# Side-chain swaps in a minibinder against flavin reductase

The target is a flavin reductase from Alphaproteobacteria.

Target sequence: MTSPGASRPADDHQAREYRHALGRFPTGVAFVSARTANGEAAGLLINSFTSVSLDPPMVLWCLGLTSRTRPVFAVAPTFAVSVLSESQRGLLTELCRPLEHRLRGVPVRDGLGGAPVLEAAAAVFECSVVTVTRAGDHDVYLGQVERFERCDGPPLACLAGQYGRVHIAA

Starting binder sequence: MEVIDFFAKLISYEYSKEEVKERVDKLVERGDIDELEILLSMLYDYAGDKELIKYASDAYKKAKSS

The predicted pose of the binder on its target:
């Protein structure tokens, strides 16, 4: 890290170079979701999902501090991660809508704690929250996986501002 | 179509502040208020840049009220 840690106005060269360096790492795309005890649900697309531990099974993801989903995630004891399949690319516009419209017409089922789980996802991880840690401009959510499922369809991938499918070279 | 291209750019960090502001200005010029609202939503969730959020929010409010 060559900068003193704060973005400058007008998107200075160093800050942009840092973001572009981060963007060299290919990721999947997932929908993370939760529901509060009083029934309020929220979710958003992420690319920050990663495995942490196999025993016990743990994963993490990161929530930006400006996200309007924060009030739900802050109080919900569980969350679900639905890894998008390539065939679900068509859902992305709906899942980017303002929070109050985001799930209209999107096929979901209730997961652990009532979290909206995307139907036909490439994988689903249903988690209890273990810790939430502030790290700069995000909160890191560590979860213990209570149940999971996997489908064989190709997952959706993202790199360098583009979507792709995973191609396994022979 | 345009929304999912921009989403990919945001989450893979393939953007500049100038590009975002230009896209906001283009949406205002075209009168694409619904698309501008989606873009603002994405900035809240994925960019986290208060300057960009304010720029898009101000543009949205102005365009919506005209």
């Amino acid at each position: 890290m060559t900068s003193p840690g704060a973005s400058r106005p007008a998107d200075d060269h160093q800050a942009r170079e840092y973001r572009h360096a981060l963007g060299r790492f290919p990721t999947g795309v997932a929908f993370v979701s939760a529901r509060t005890a009083n029934g309020e649900a929220a979710g958003l697309l992420i690319n920050s999902f990663t495995s942490v531990s196999l025993d016990p099974p743990m994963v993490l993801w990161c929530l930006g501090l400006t996200s309007r989903t924060r009030p739900v995630f802050a109080v919900a004891p569980t969350f679900a991660v639905s890894v998008l399949s390539e065939s679900q690319r068509g859902l992305l516009t709906e899942l980017c809508r303002p929070l109050e419209h985001r799930l209209r017409g999107v096929p979901v089922r209730d997961g652990l704690g009532g979290a909206p789980v995307l139907e036909a996802a490439a994988a689903v991880f249903e988690c209890s929250v273990v810790t939430v840690t502030r790290a700069g401009d995000h909160d890191v959510y560590l979860g213990q996986v209570e149940r999971f499922e996997r489908c064989d369809g190709p997952p959706l991938a993202c790199l360098a501002g583009q979507y792709g499918r995973v191609h396994i070279a022979a | 179509m345009e929304v999912i291209d921009f989403f990919a750019k945001l989450i893979s960090y393939e953007y500049s502040k100038e590009e975002v502001k230009e896209r906001v200005d283009k949406l205002v010029e075209r009168g694409d208020i619904d698309e501008l609202e989606i873009l603002l939503s994405m900035l809240y969730d994925y960019a986290g840049d208060k300057e960009l959020i304010k720029y898009a929010s101000d543009a949205y409010k102005k365009a919506k009220s005209s």

Every structure and binding outcome described here is computed, not measured.

(1) By the model's reckoning, the Asp5→Trp + Ser41→Arg variant is a far weaker binder than the parent sequence. In binder helix 3, Ser41 hydrogen-bonds to target Arg102 and the backbone of Cys96 and Arg97. Arginine keeps only the Arg97 bond, adds one to the target's Gly43 backbone, and may be ill-suited to such positively charged surroundings. Trp5, in helix 1, only grazes the target.

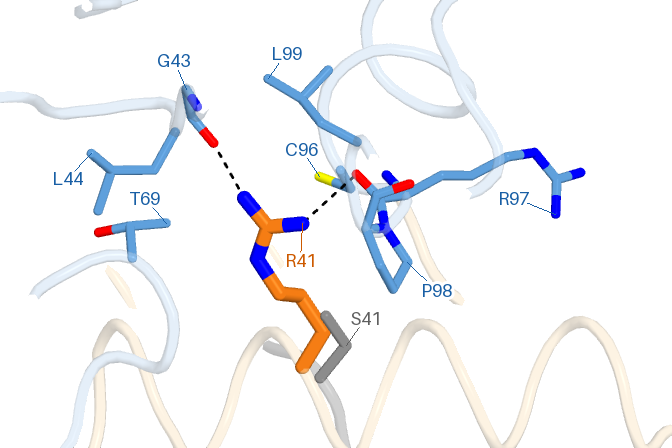
Ser41→Arg near target Gly43, Cys96, Arg97 and Pro98, with the old side chain gray, the new one orange and target residues blue. Only one of the repeated predictions is pictured each time, with dashes for its possible hydrogen bonds; some don't hold up in repeat predictions, and the text doesn't count them.

(2) Summary for Lys9→Ala + Glu18→Lys + Asp45→Leu: a large predicted setback. Asp45, in binder helix 3, forms a salt bridge with target Arg102 and a hydrogen bond with Ser67. Leucine can make neither, a likely cause of the decline. Position 9 stays marginal, and Lys18 removes a like-charge approach to target Asp11 without gaining a contact.

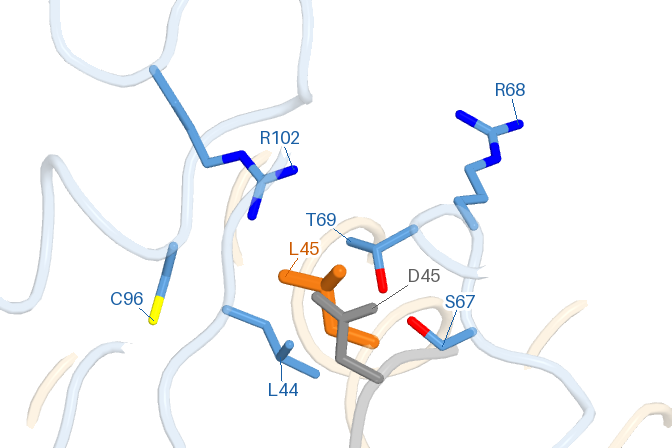
Asp45→Leu beside target Leu44, Ser67 and Arg102.

(3) Glu37→Ile + Glu51→Asp + Ile53→Gln makes predicted binding essentially no different. Ile37, in binder helix 3, still rests on target Pro98 and removes a negative charge near Glu100. In helix 4, Gln53 adds a hydrogen bond to its contact with target Thr66, while position 51 remains unengaged. These apparent gains bring no net benefit.

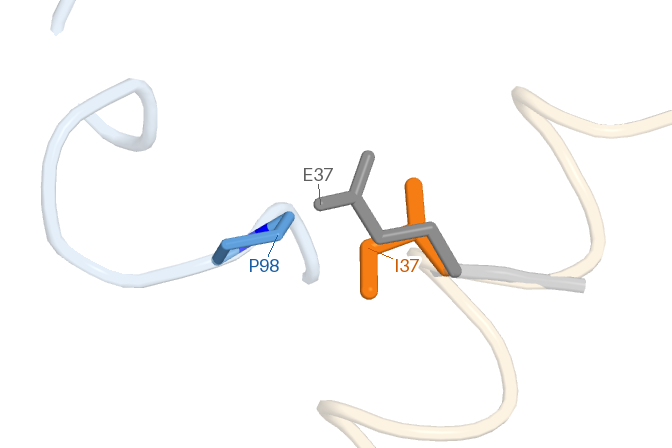
Glu37→Ile beside target Pro98.

(4) The model rates Lys21→Phe + Met42→Gln about as good a binder as the parent sequence. Position 21, in binder helix 2, has no lasting target contact with either residue. In helix 3, Met42 lies against target Cys96, which glutamine only brushes here, so close methionine packing seems dispensable.

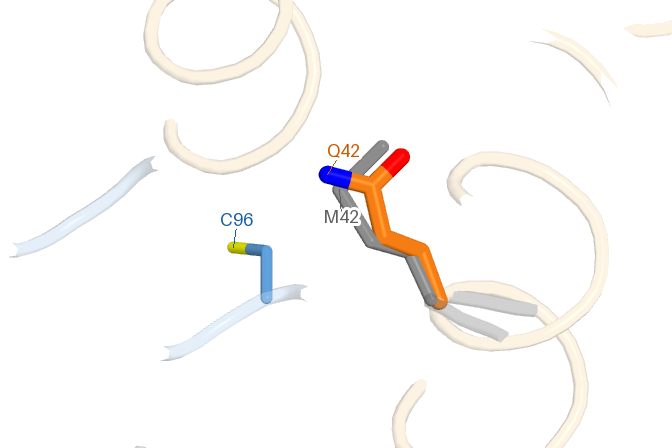
Met42→Gln beside target Cys96.

(5) Summary for Ile11→Leu + Ser12→Asn + Tyr15→Glu: a neutral change in the prediction. In binder helix 1, Leu11 keeps its hold on target Asn47 but loses Cys158, while Asn12 extends serine's bonding with the Gly161 backbone to Leu159 and Ala160. In the following loop, Glu15 largely gives up tyrosine's contact with target Arg19. Gains and losses may cancel.

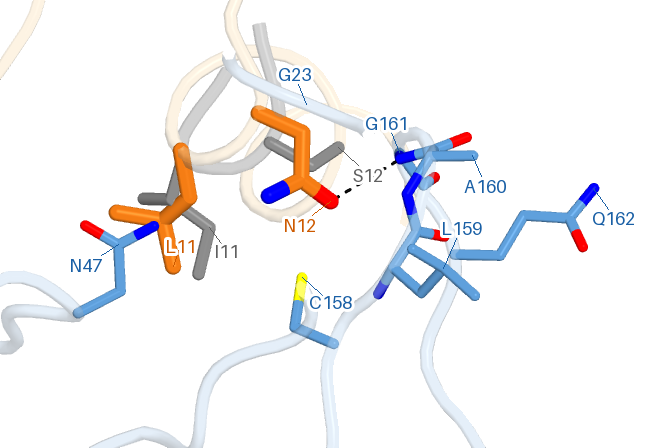
Ile11→Leu + Ser12→Asn near target Asn47 and Cys158 through Gln162.

(6) Phe7→Tyr + Asp45→Asn makes predicted binding weaker. Tyr7, in binder helix 1, retains phenylalanine's largely nonpolar contacts except target Leu92. Asn45 keeps the hydrogen bond to target Ser67 but lacks the charge for the Arg102 salt bridge, and binder Ser41 also loses Arg102. This suggests that the charge matters, although the added hydroxyl at position 7 could contribute.

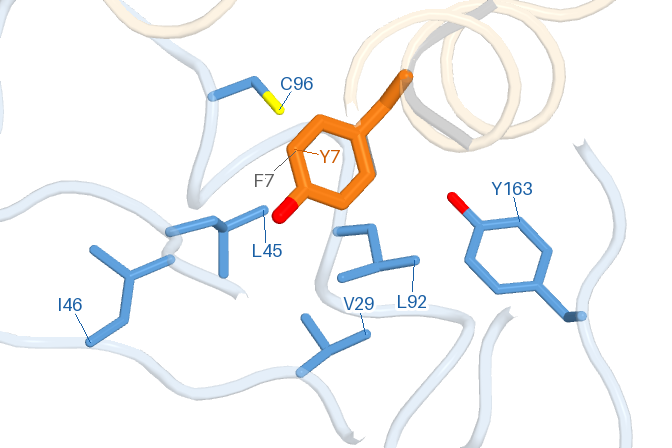
Phe7→Tyr among target Val29, Leu45, Leu92, Cys96 and Tyr163.

(7) In the model, Lys17→Ile + Leu43→Ala binds about as well as the parent sequence. Lys17, in binder helix 2, touches target Asp11 and bonds to it through its own backbone, whereas isoleucine merely skims Arg19. Position 43, in helix 3, hardly reaches target Thr66 before or after. Both positions appear peripheral.

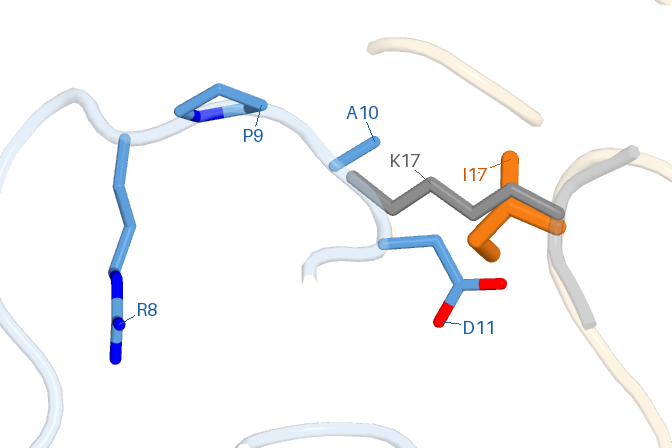
Lys17→Ile near target Arg8, Pro9, Ala10 and Asp11.

(8) Summary for Ala8→Met + Glu14→Ile + Ser41→Leu: a predicted setback. Met8, in binder helix 1, reaches target Val29 and Cys158, but the backbone bonds from binder positions 4 and 8 to target Tyr163 disappear, perhaps because the larger residue displaces the helix. Ile14, in the loop, preserves contact with target Ala160 and Gly161. Leu41 forfeits all of serine's hydrogen bonds, another plausible cost.

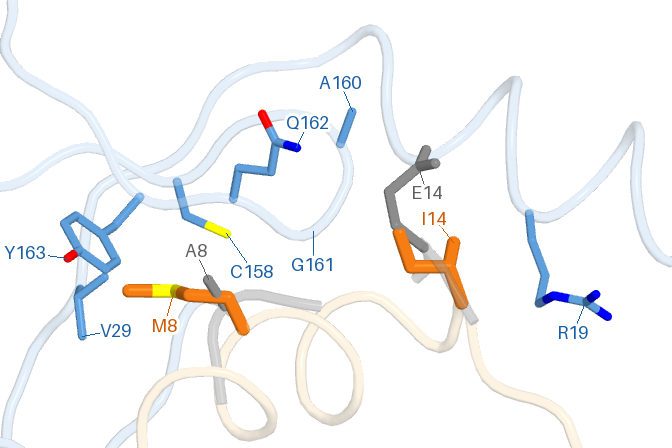
Ala8→Met + Glu14→Ile near target Val29, Cys158, Ala160, Gly161 and Tyr163.

(9) Tyr13→Phe + Glu37→Tyr + Ile53→Val makes predicted binding much weaker. Phe13, in the binder loop, still lies against target Arg19 and Leu22, and Tyr37 still meets Pro98. The shorter Val53 no longer reaches target Thr66. These modest contact changes do not explain so large a drop.

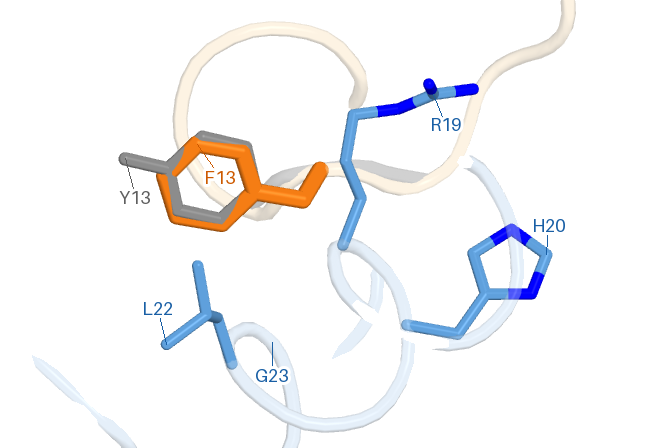
Tyr13→Phe beside target Arg19, His20, Leu22 and Gly23.

(10) By the model's reckoning, Glu37→Phe + Ile38→Pro + Asp45→Leu binds far more weakly than the parent sequence. The binder cannot be placed reliably, so its new contacts are unknown. All three swaps fall in helix 3, where Ile38 normally sits against target Cys96 and Arg97. Proline may distort this helix, and leucine again removes the charge that pairs with target Arg102.

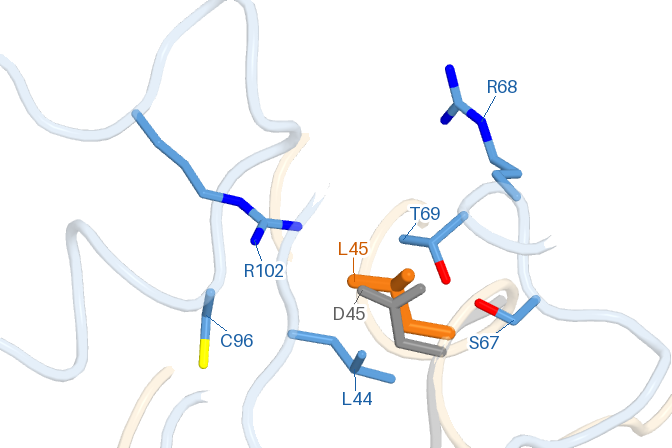
Asp45→Leu with target Leu44, Ser67 and Arg102.

(11) Summary for Lys17→Ala + Met42→Tyr: a large setback in the prediction. Ala17 loses target Asp11, but that loss is tolerated in variant 7. Suspicion therefore falls on Tyr42, which still contacts target Cys96 but may be too bulky there. Consistent with a shifted fit, binder Phe7 leaves target Val29 and Leu92, although neutral variant 5 shows the same losses.

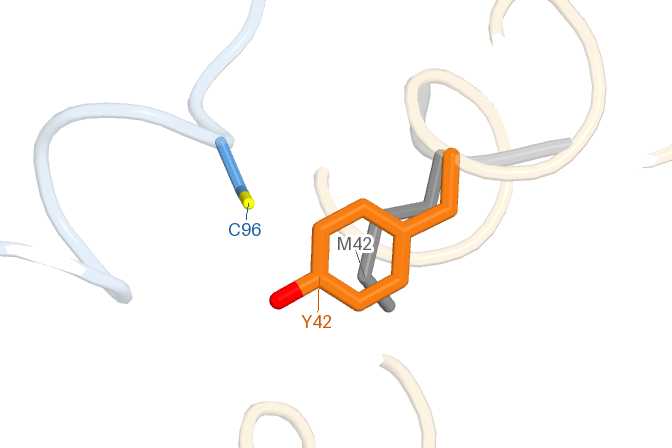
Met42→Tyr beside target Cys96.

(12) Glu37→Ser + Asp45→Pro makes predicted binding much weaker. Ser37 no longer reaches target Pro98. Pro45 touches target Leu44 and Ser67 but supplies neither the hydrogen bond nor the Arg102 salt bridge, and it may also disturb binder helix 3.

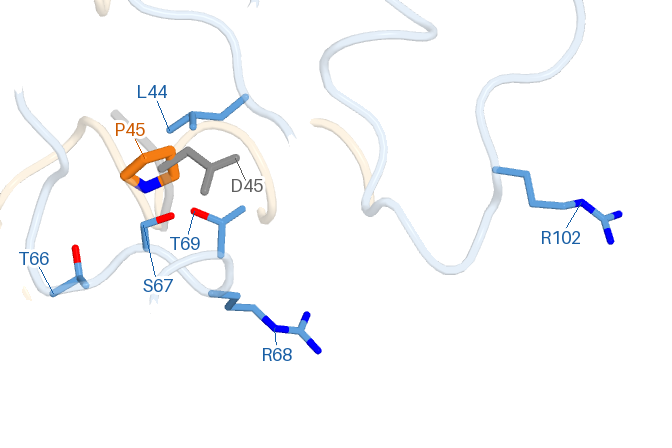
Asp45→Pro near target Leu44, Ser67 and Arg102.

(13) The model rates Ile11→Met + Tyr46→Gln a stronger binder than the parent sequence. Met11 keeps isoleucine's contacts with target Asn47 and Cys158 and extends to Val29, Leu45 and Ile46. Its long, flexible side chain plausibly fills this nonpolar patch better. In binder helix 3, Gln46 preserves tyrosine's hydrogen bond to the target Leu45 backbone without the ring's packing, perhaps making room for methionine. The two effects cannot be separated, and both swaps pass into the new parent sequence.

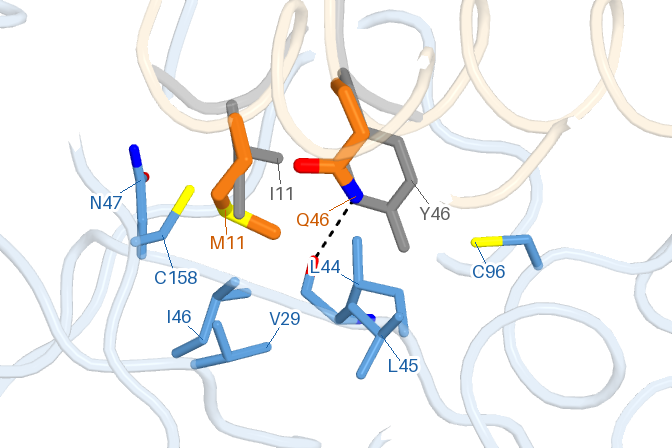
Ile11→Met + Tyr46→Gln around target Val29, Leu45, Ile46, Asn47 and Cys158.

(14) Summary for Ala8→Gly + Glu14→Gly + Tyr44→Glu: a predicted setback. Gly8 loses alanine's packing against target Gly161, Gln162 and Tyr163, and Gly14 leaves Ala160 and Gly161. In binder helix 3, Glu44 keeps the backbone bonds to target Thr66 and Ser67 and gains a salt bridge with Arg68, but loses the packing on Thr66. Reduced packing and the flexibility of glycine may outweigh the new charge pair.

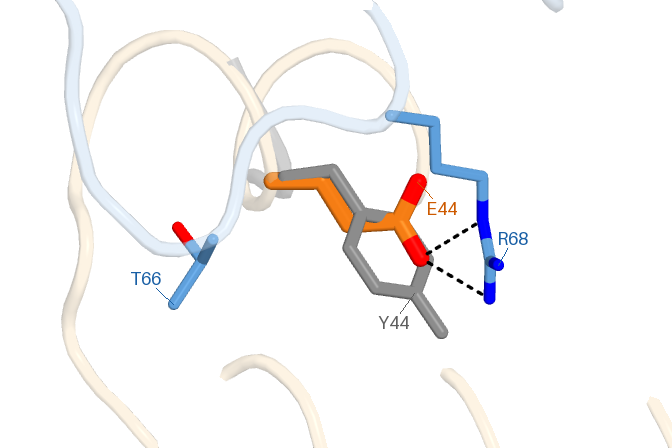
Tyr44→Glu beside target Thr66 and Arg68.

(15) Ile4→Val + Met11→Ala + Ser41→Val makes predicted binding weaker. Val4, in binder helix 1, retains isoleucine's contacts with target Leu92, Thr93 and Tyr163. Ala11 keeps only target Asn47, vacating the nonpolar patch, and Val41 replaces serine's hydrogen bonds with simple packing. Either loss could account for the result.

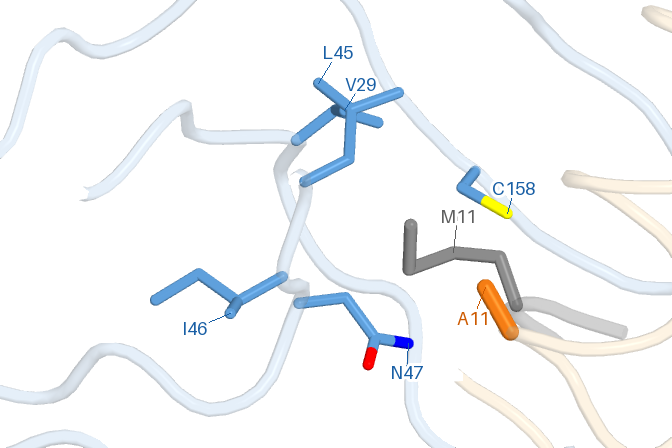
Met11→Ala near target Val29, Leu45, Ile46, Asn47 and Cys158.

(16) In the model, Ile33→Leu + Met42→Gln is about as good a binder as the parent sequence. Position 33, in binder helix 3, stays clear of the target. Gln42 now both touches target Cys96 and hydrogen-bonds to its backbone, but binder Ser41 loses its own bond there, and the backbone bonds to target Tyr163 lapse. As in variant 4, glutamine is tolerated without evident benefit.

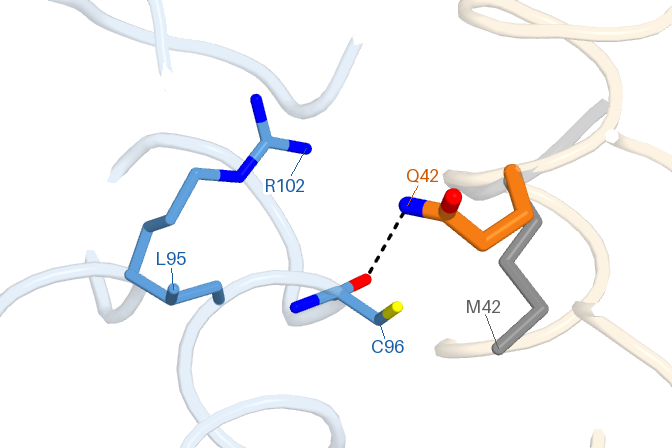
Met42→Gln near target Leu95, Cys96 and Arg102.

(17) Summary for Phe7→Val + Glu14→Gln + Met42→Gln: a predicted improvement. Val7 keeps target Cys96 but gives up Leu45 and Tyr163. Gln14 retains target Ala160 and Gly161, adds His20, and hydrogen-bonds to the Arg19 backbone, possibly through the amide donor that glutamate lacks. Neighboring binder Tyr13 gains a hydrogen bond to target His138, and Gln42 again bonds to the Cys96 backbone. Because Met42→Gln appears in two neutral variants, the gain more likely involves position 7 or 14. All three swaps are kept.

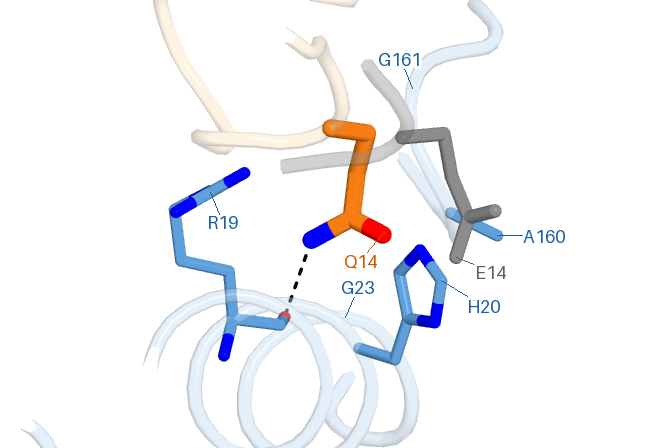
Glu14→Gln among target Arg19, His20, Ala160 and Gly161.

Variant 17 is the best design overall and is predicted to bind more strongly than the starting sequence, with a confidently modelled interface. It carries Phe7→Val + Ile11→Met + Glu14→Gln + Met42→Gln + Tyr46→Gln.

Final binder sequence: MEVIDFVAKLMSYQYSKEEVKERVDKLVERGDIDELEILLSQLYDQAGDKELIKYASDAYKKAKSS

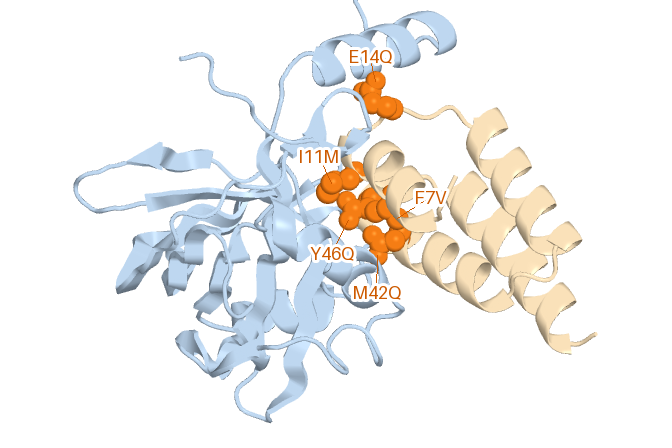
The final complex, with the target pale blue, the binder pale orange and side chains that differ from the start as orange spheres.

The predictions favor an interface carried by binder helix 1, the following loop and helix 3, although no swap is tested alone. In helix 1, they favor an aliphatic residue at position 4 against target Leu92 and Thr93, a small alanine at 8 against Gly161 through Tyr163, and methionine at 11 reaching Val29, Leu45 and Ile46. With that methionine present, position 7 needs no aromatic ring. In the loop, they favor Tyr13 and Gln14, which pack and hydrogen-bond around target Arg19.

In helix 3, the most consistent preferences are for aspartate at 45 and a small, polar serine at 41, both engaging target Arg102. Every variant replacing either is predicted to bind more weakly. Ile38 and Tyr44 supply packing, while glutamines at 42 and 46 bond to the target backbone. The predictions argue against losing the charge at 45, larger or nonpolar residues at 41, tyrosine at 42, proline in helix 3, and glycine at 8 or 14. Extra hydrogen bonds or salt bridges do not by themselves ensure stronger predicted binding.